Designing a minibinder against nucleoside 2-deoxyribosyltransferase

The target was a viral nucleoside 2-deoxyribosyltransferase.

Target sequence: MRPTIYLAGAIRKSADPVSWRVDIQQSSNEFEFHNPIRRDVDAESPAEAVVEGDLELIDDSNGLLVGWHDDVPSVGTPMEVLHASRLDIPVVVWRRDDGDSTLSPWLRYYTDVVREQRDAALWQLHGLVSGGGGGR

Starting binder: MPPASFDRSKLSPEQLAEIERLAKLILGRIDPDAPAEVVDSYARLFAGPGDYRHREIIRELVEEMRAQ

This is the structural model for those sequences.
């Protein structure tokens, strides 16, 4: 059984929330994925349908990959990281930007590992979800 | 001159309605000047794996809608 990974990251404020998620889904054969960009949710959907649906996907995941861009605001992403962390679900942040700013202390506190390259982040996450975790 | 379109006349009314719904959903998510690659990525995601005909119809419909 392949581990399931939730693909967290800004959606509403991102100019392209979808391409990096689709690229990962199509290039990886080591994971199943939960993609929160769902076709059964629109701008008029109640917050409960959006939020509870995303949290259910996280609850059903073995790990979280966060595609993080400092310049793209997201309120939901840190909340999802907190939710996963409280459930002892491993969280890996992939820094997608080319800046060198420090992540917020809040995000760093609840993140297990930060990587600057996509494949390194996926490799780290695979180790965390498959080997019984390298928590510290 | 617009490029050749996929034949939509073979779709059931239910399929066409769903495709139109998905195209409107994509249009509401993207910036008006979003690159064609972004539209294509949404169409790939919403059509599902291996469904190249529906992917192309969704993408074409989004391009038509945003051109107006």
């Amino acid at each position: 059984m392949r581990p399931t990974i939730y693909l967290a990251g800004a959606i509403r404020k991102s100019a392209d929330p979808v391409s990096w998620r689709v690229d990962i889904q199509q290039s990886s054969n080591e994971f199943e994925f939960h993609n929160p960009i769902r076709r059964d949710v629109d701008a008029e959907s109640p917050a409960e349908a959006v939020v509870e649906g995303d949290l259910e996907l996280i609850d059903d995941s073995n790990g979280l990959l966060v595609g993080w861009h400092d310049d793209v605001p997201s309120v939901g992403t840190p909340m999802e990281v907190l939710h996963a962390s409280r459930l002892d679900i491993p969280v890996v942040v992939w820094r997608r930007d080319d800046g060198d700013s420090t992540l917020s202390p809040w995000l760093r506190y609840y993140t297990d590992v930060v990587r600057e390259q996509r494949d390194a982040a996926l490799w780290q996450l695979h180790g965390l979800v498959s080997g019984g975790g390298g928590g510290r | 001159m617009p490029p050749a379109s996929f034949d939509r006349s073979k779709l059931s009314p239910e399929q066409l309605a769903e495709i139109e719904r998905l195209a409107k959903l994509i249009l509401g998510r993207i910036d008006p000047d979003a690159p064609a690659e972004v539209v294509d990525s949404y169409a790939r995601l919403f059509a599902g794996p291996g469904d190249y005909r529906h992917r192309e119809i969704i993408r074409e419909l989004v391009e038509e809608m945003r051109a107006q």

Every structure and binding outcome here was computed from a model, not measured.

The first mutant carried R44→Q and F46→Y in the binder's second helix, and it scored far above the starting design. Q44 kept the arginine's contact with target V22 and its hydrogen bond to Q26. Y46, like the phenylalanine, lay against target I37 and R39 and made a backbone hydrogen bond to R39, though it no longer touched R38. Binder R29 also gained a contact with target I37. These modest shifts did not reveal which replacement mattered more. The mutant became the working design.

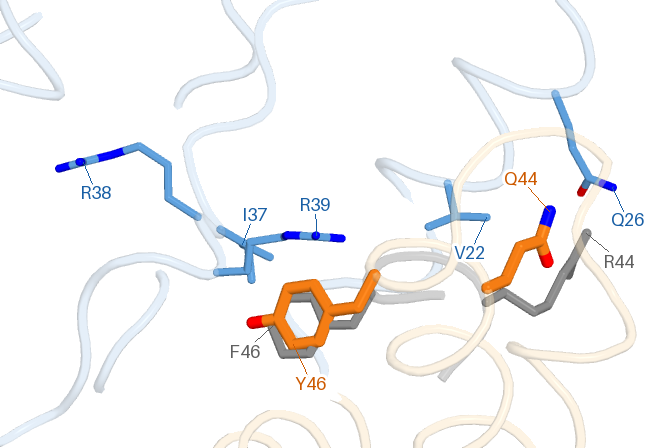
R44→Q and F46→Y near target V22, Q26, I37 and R39, with old side chains in gray, new ones in orange and target residues in blue. Dashes in these pictures mark polar contacts in a single prediction; only those that persist from model to model count as bonds in the text.

With D31→L and Y46→L, computed binding went down sharply. Binder L31 settled against target A15, which the aspartate had only grazed. L46 held on to target R39 but lost I37, and binder R29 lost I37 too. A leucine may be too small to span I37 and R39 as an aromatic ring did.

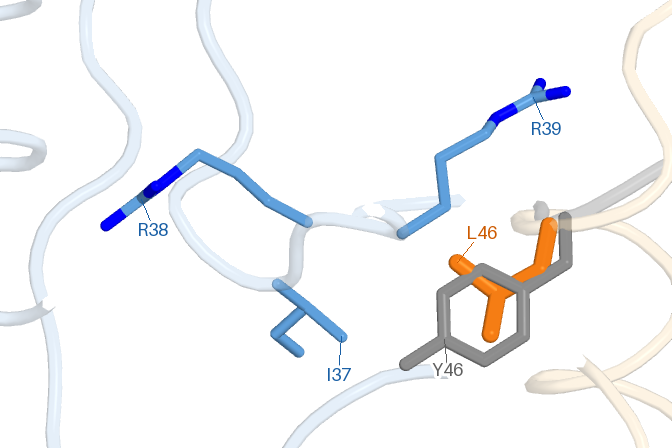
Y46→L beside target I37, R38 and R39.

A mutant combining L25→V, Y42→M and Q44→T scored far below the working design. Beforehand, binder L25 had rested on target R39 and D42, Y42 on V18 and I37, and Q44 on V22. The mutant could not be placed reliably on the target, so its contacts were unknown and no single replacement could be blamed.

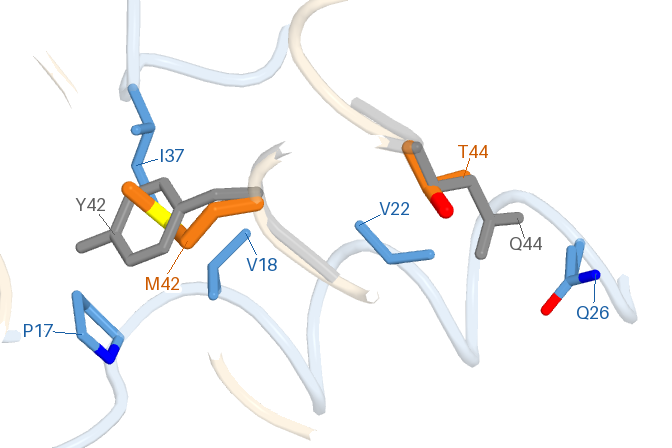
Q44→T and Y42→M, overlaid on the earlier pose, near target V18, V22, Q26 and I37.

Predicted affinity was much lower with V38→K and Y46→L, and no dependable bound structure emerged. The lysine put a long, charged chain where a compact valine had touched target D16. Any attraction to that aspartate was apparently not enough in a mutant that also lacked the ring at binder position 46.

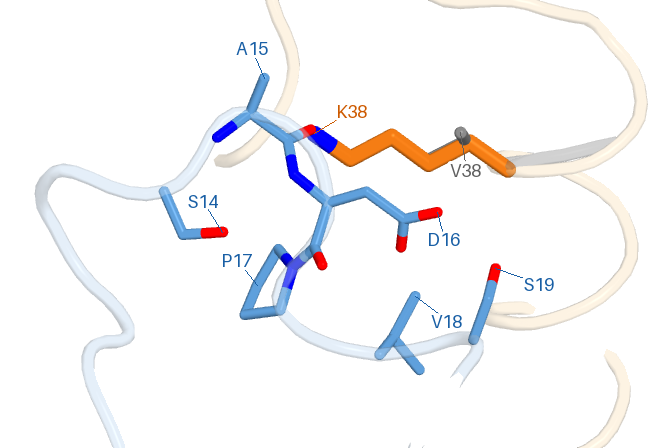
V38→K, overlaid on the earlier pose, beside target A15, D16, V18 and S19.

Next came L25→E and L45→K, which sent computed binding far down and left the binder's placement uncertain. Binder L45 had nestled among target V18, N35 and I37, while L25 had met R39 and D42. Burying a lysine's charge against valine and isoleucine would probably be costly, although the new glutamate may have contributed as well.

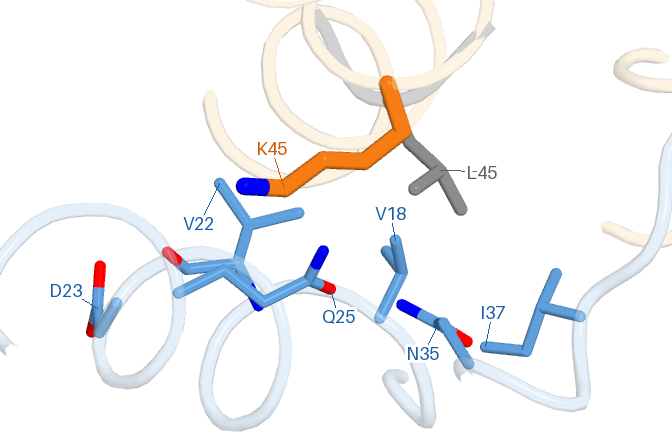
L45→K, overlaid on the earlier pose, among target V18, V22, N35 and I37.

The pair E18→S and L22→T, in the first helix, scored far below the working design. Both original residues had engaged target R39, E18 through a salt bridge and L22 through close contact. Shorter polar side chains plausibly gave that arginine less support, but there was no trustworthy complex in which to check.

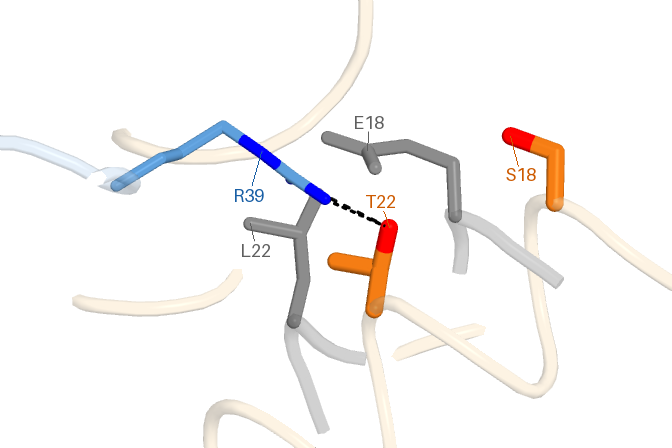
E18→S and L22→T beside target R39.

Combining Y46→L with L61→G made predicted affinity much lower, with no clear binding arrangement. The ring that had covered target I37 and R39 was again removed. Binder L61 had made no lasting contact with the target, but a flexible glycine there could have weakened the third helix.

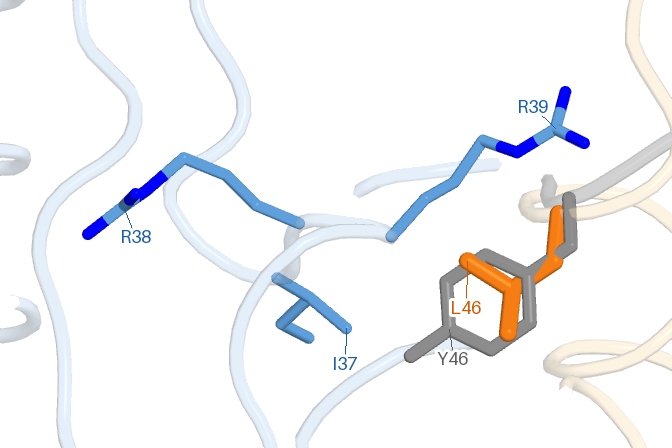
Y46→L with target I37, R38 and R39.

The mutant with L25→M, D31→S and Q44→S scored below the working design. Binder M25 preserved the contacts with target R39 and D42, while S31 gave up a faint touch on A15. S44 still formed a hydrogen bond to target Q26 but no longer reached V22, suggesting that covering this valine mattered in addition to the polar bond.

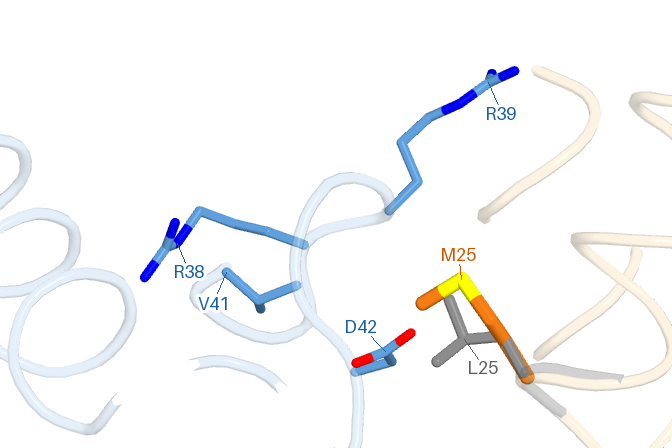
L25→M near target R39, V41 and D42.

Computed binding went down steeply with L25→V, E37→D and S41→L. The small binder S41 had fitted against target V18 and S19 and hydrogen-bonded to S19, which E37 had only brushed. Leucine has no hydroxyl and may have crowded this spot, and valine shortened the side chain facing target R39 and D42. The modelled complex was too uncertain to separate these effects.

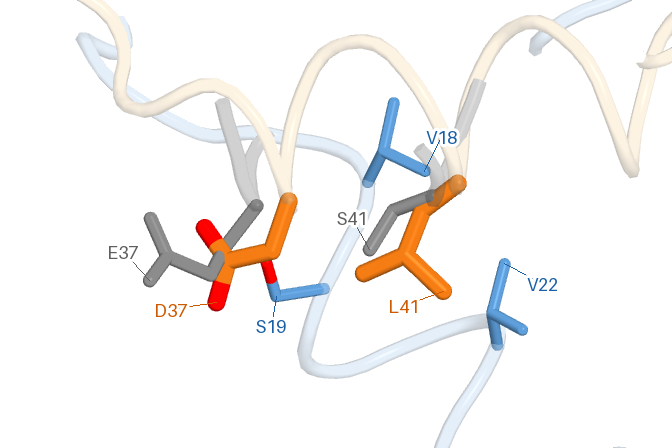
S41→L and E37→D near target V18, S19 and V22.

D31→F together with Y46→D scored far below the working design and yielded no credible docking. Binder position 31 had been marginal to the interface, so the likelier cause was position 46. There a small, charged aspartate replaced a broad ring, probably a poor match for the nonpolar target I37 even with R39 nearby.

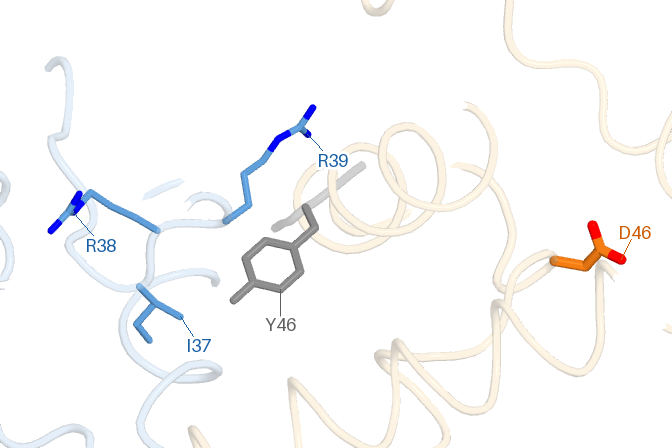
Y46→D, overlaid on the earlier pose, beside target I37, R38 and R39.

For L25→P, R29→P and Y46→R, predicted affinity was far lower, and the bound position was unresolved. Binder R29 had leaned on target I37 and hydrogen-bonded to the backbone of R38 and V41, while L25 and Y46 had held the same target loop. Besides removing these side chains, the mutant put prolines into the first helix, which they probably distorted.

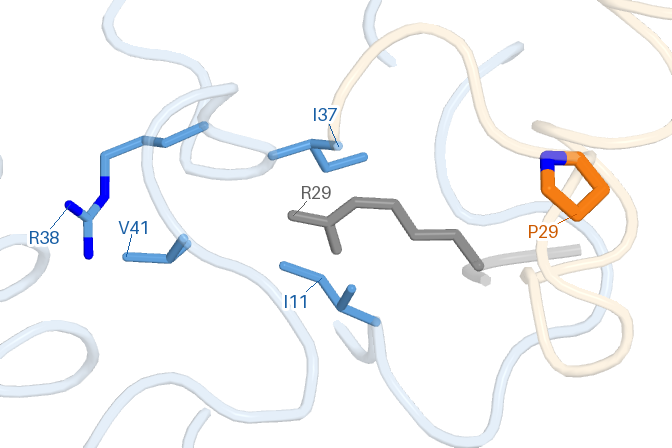
R29→P, overlaid on the earlier pose, near target I11, I37, R38 and V41.

With Q15→E, Q44→W and R55→Q, computed binding went up. Binder W44 traded the hydrogen bond to target Q26 for broad contact across V22, Q25 and Q26. Nearby, binder S41 shifted from target S19 to V22, and L45 lost touch with V18. Positions 15 and 55 had no consistent target contact before or after, so the large ring lying along the target helix was the most plausible cause, though it was not tested alone. All three replacements entered the working design.

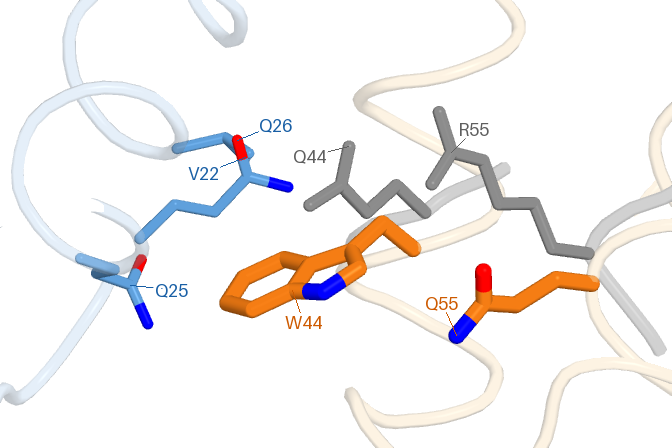
Q44→W and R55→Q, with target V22, Q25 and Q26.

A mutant bearing R29→L and E37→M scored far below this new working design. Binder L29 lost the arginine's contact with target I37 and its hydrogen bonds to the backbone of R38 and V41, bonds that a leucine side chain cannot make. M37 only skimmed target D16 and S19, and Y46 gained a contact with R38. The missing arginine seemed the best explanation.

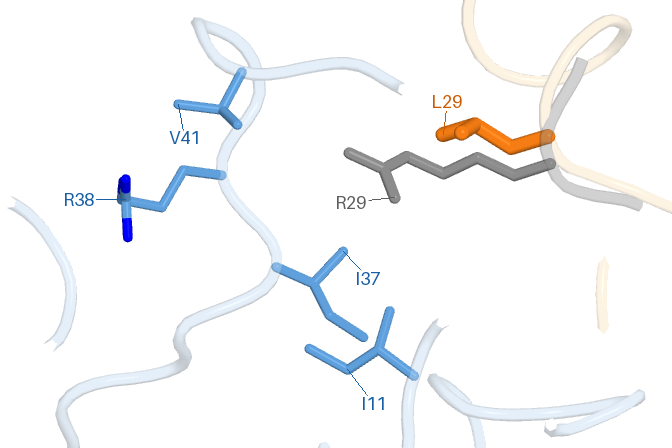
R29→L near target I11, I37, R38 and V41.

Predicted affinity was essentially unchanged by L25→A and E37→R. Binder A25 no longer reached target R39 and D42, while R37 formed a salt bridge with target D16. Y46 also exchanged its contact with target I37 for one with R38. The salt bridge may have offset the lost leucine, or neither may have mattered much. These replacements were not carried forward.

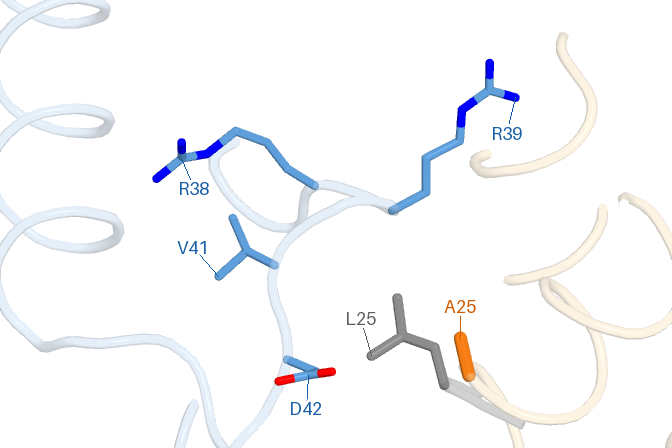
L25→A near target R39, V41 and D42.

The combination of E18→N, R21→Q and W44→Y drove computed binding far down, and no reliable complex was obtained. By this stage binder E18 had only a glancing contact with target R39, whereas R21 had a hydrogen bond to its backbone. Glutamine may have been too short to keep that bond, and tyrosine may have covered less of the target helix than tryptophan.

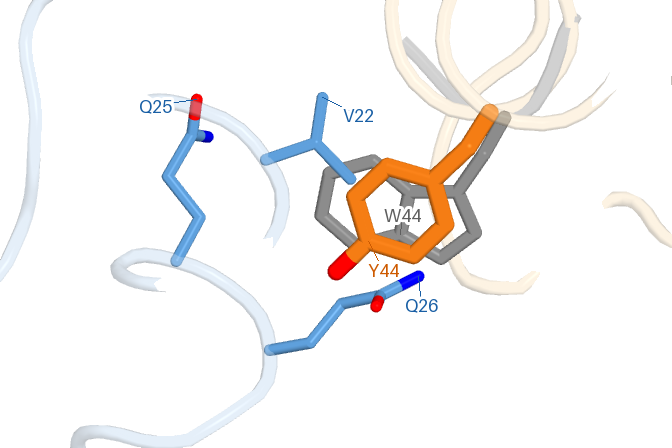
W44→Y, overlaid on the earlier pose, beside target V22, Q25 and Q26.

Shortening two neighbours, E37→D and V38→A, gave a mutant that scored far below the working design. Neither new residue kept a regular contact, whereas V38 had sat against target D16 and E37 had grazed S19. The binder also shifted on the target, and its R29 lost contact with I37. The valine may have helped to seat the second helix.

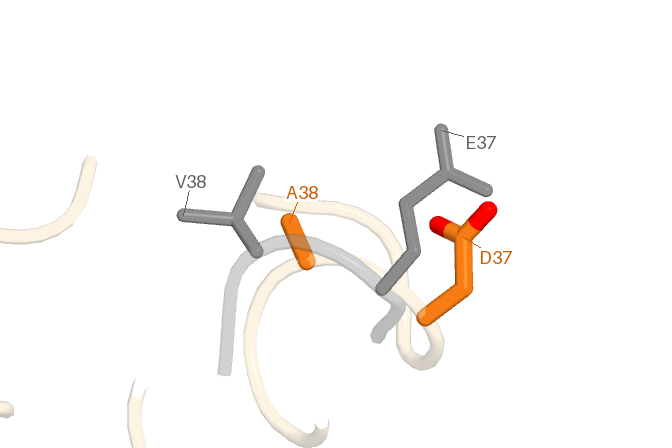
V38→A and E37→D, with the old binder overlaid on the new pose.

With L25→I, R29→Q and S41→P, predicted affinity was much lower and the binder found no convincing placement. The mutant removed the arginine that had reached the backbone of target R38 and V41, altered the side chain beside R39 and D42, and put a proline in the helix facing V18 and V22. Any of these could have contributed.

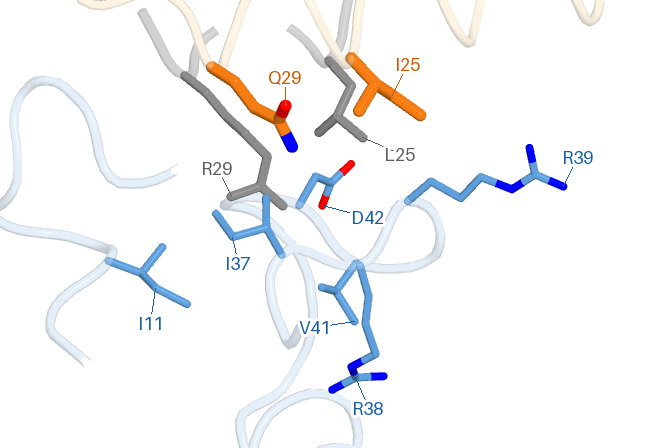
R29→Q and L25→I, overlaid on the earlier pose, near target I37, R38, R39, V41 and D42.

R21→N, D31→E and L45→M together lowered computed binding greatly. Asparagine probably lacked the reach of binder R21 toward the backbone of target R39, and methionine may have fitted less neatly than L45 against N35 and I37. D31 had hardly met the target. Without a dependable structure, the cause remained open.

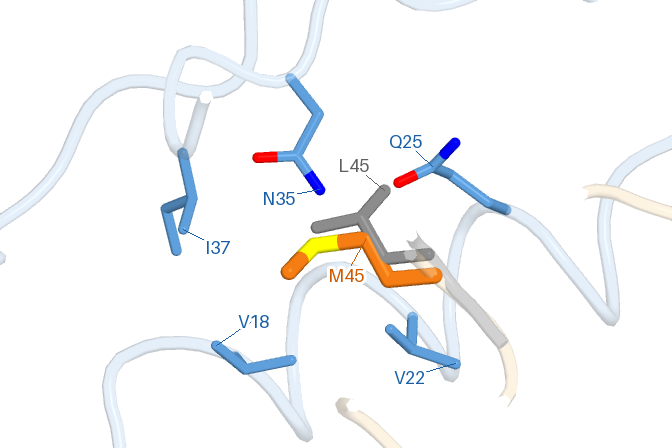
L45→M among target V18, V22, N35 and I37.

The best design overall carried Q15→E, R44→W, F46→Y and R55→Q relative to the start. It scored far above the starting design, and its interface was modelled with confidence.

Final binder: MPPASFDRSKLSPEELAEIERLAKLILGRIDPDAPAEVVDSYAWLYAGPGDYRHQEIIRELVEEMRAQ

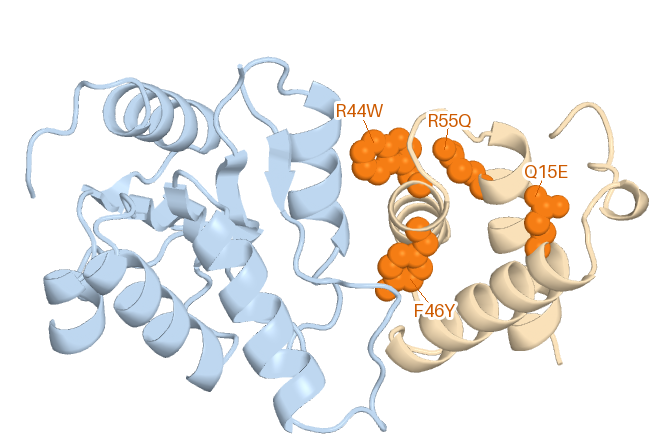
The final complex, with the target in pale blue, the binder in pale orange and side chains that differ from the start as orange spheres.

The predictions favored a binder that held both the target loop from N35 to D42 and the target helix from V18 to Q26. At the loop, they favored an aromatic ring at binder position 46 over target I37 and R39, and arginines at 21 and 29 to donate hydrogen bonds to the backbone. Nonpolar contacts completed the fit, with binder L22 against target R39 and L45 against N35 and I37. L25 also touched the loop, but alanine was tolerated there when paired with arginine at 37.

Along the target helix and its edge, the predictions favored a broad tryptophan at binder position 44 over target V22, Q25 and Q26, a small serine at 41, tyrosine at 42 between V18 and I37, and valine at 38 against D16. They disfavored mutants that lost the ring at 46 or either arginine, put a charge at 45, or introduced proline or glycine into the helices. Because every mutant carried several replacements, these preferences for individual positions remained inferences.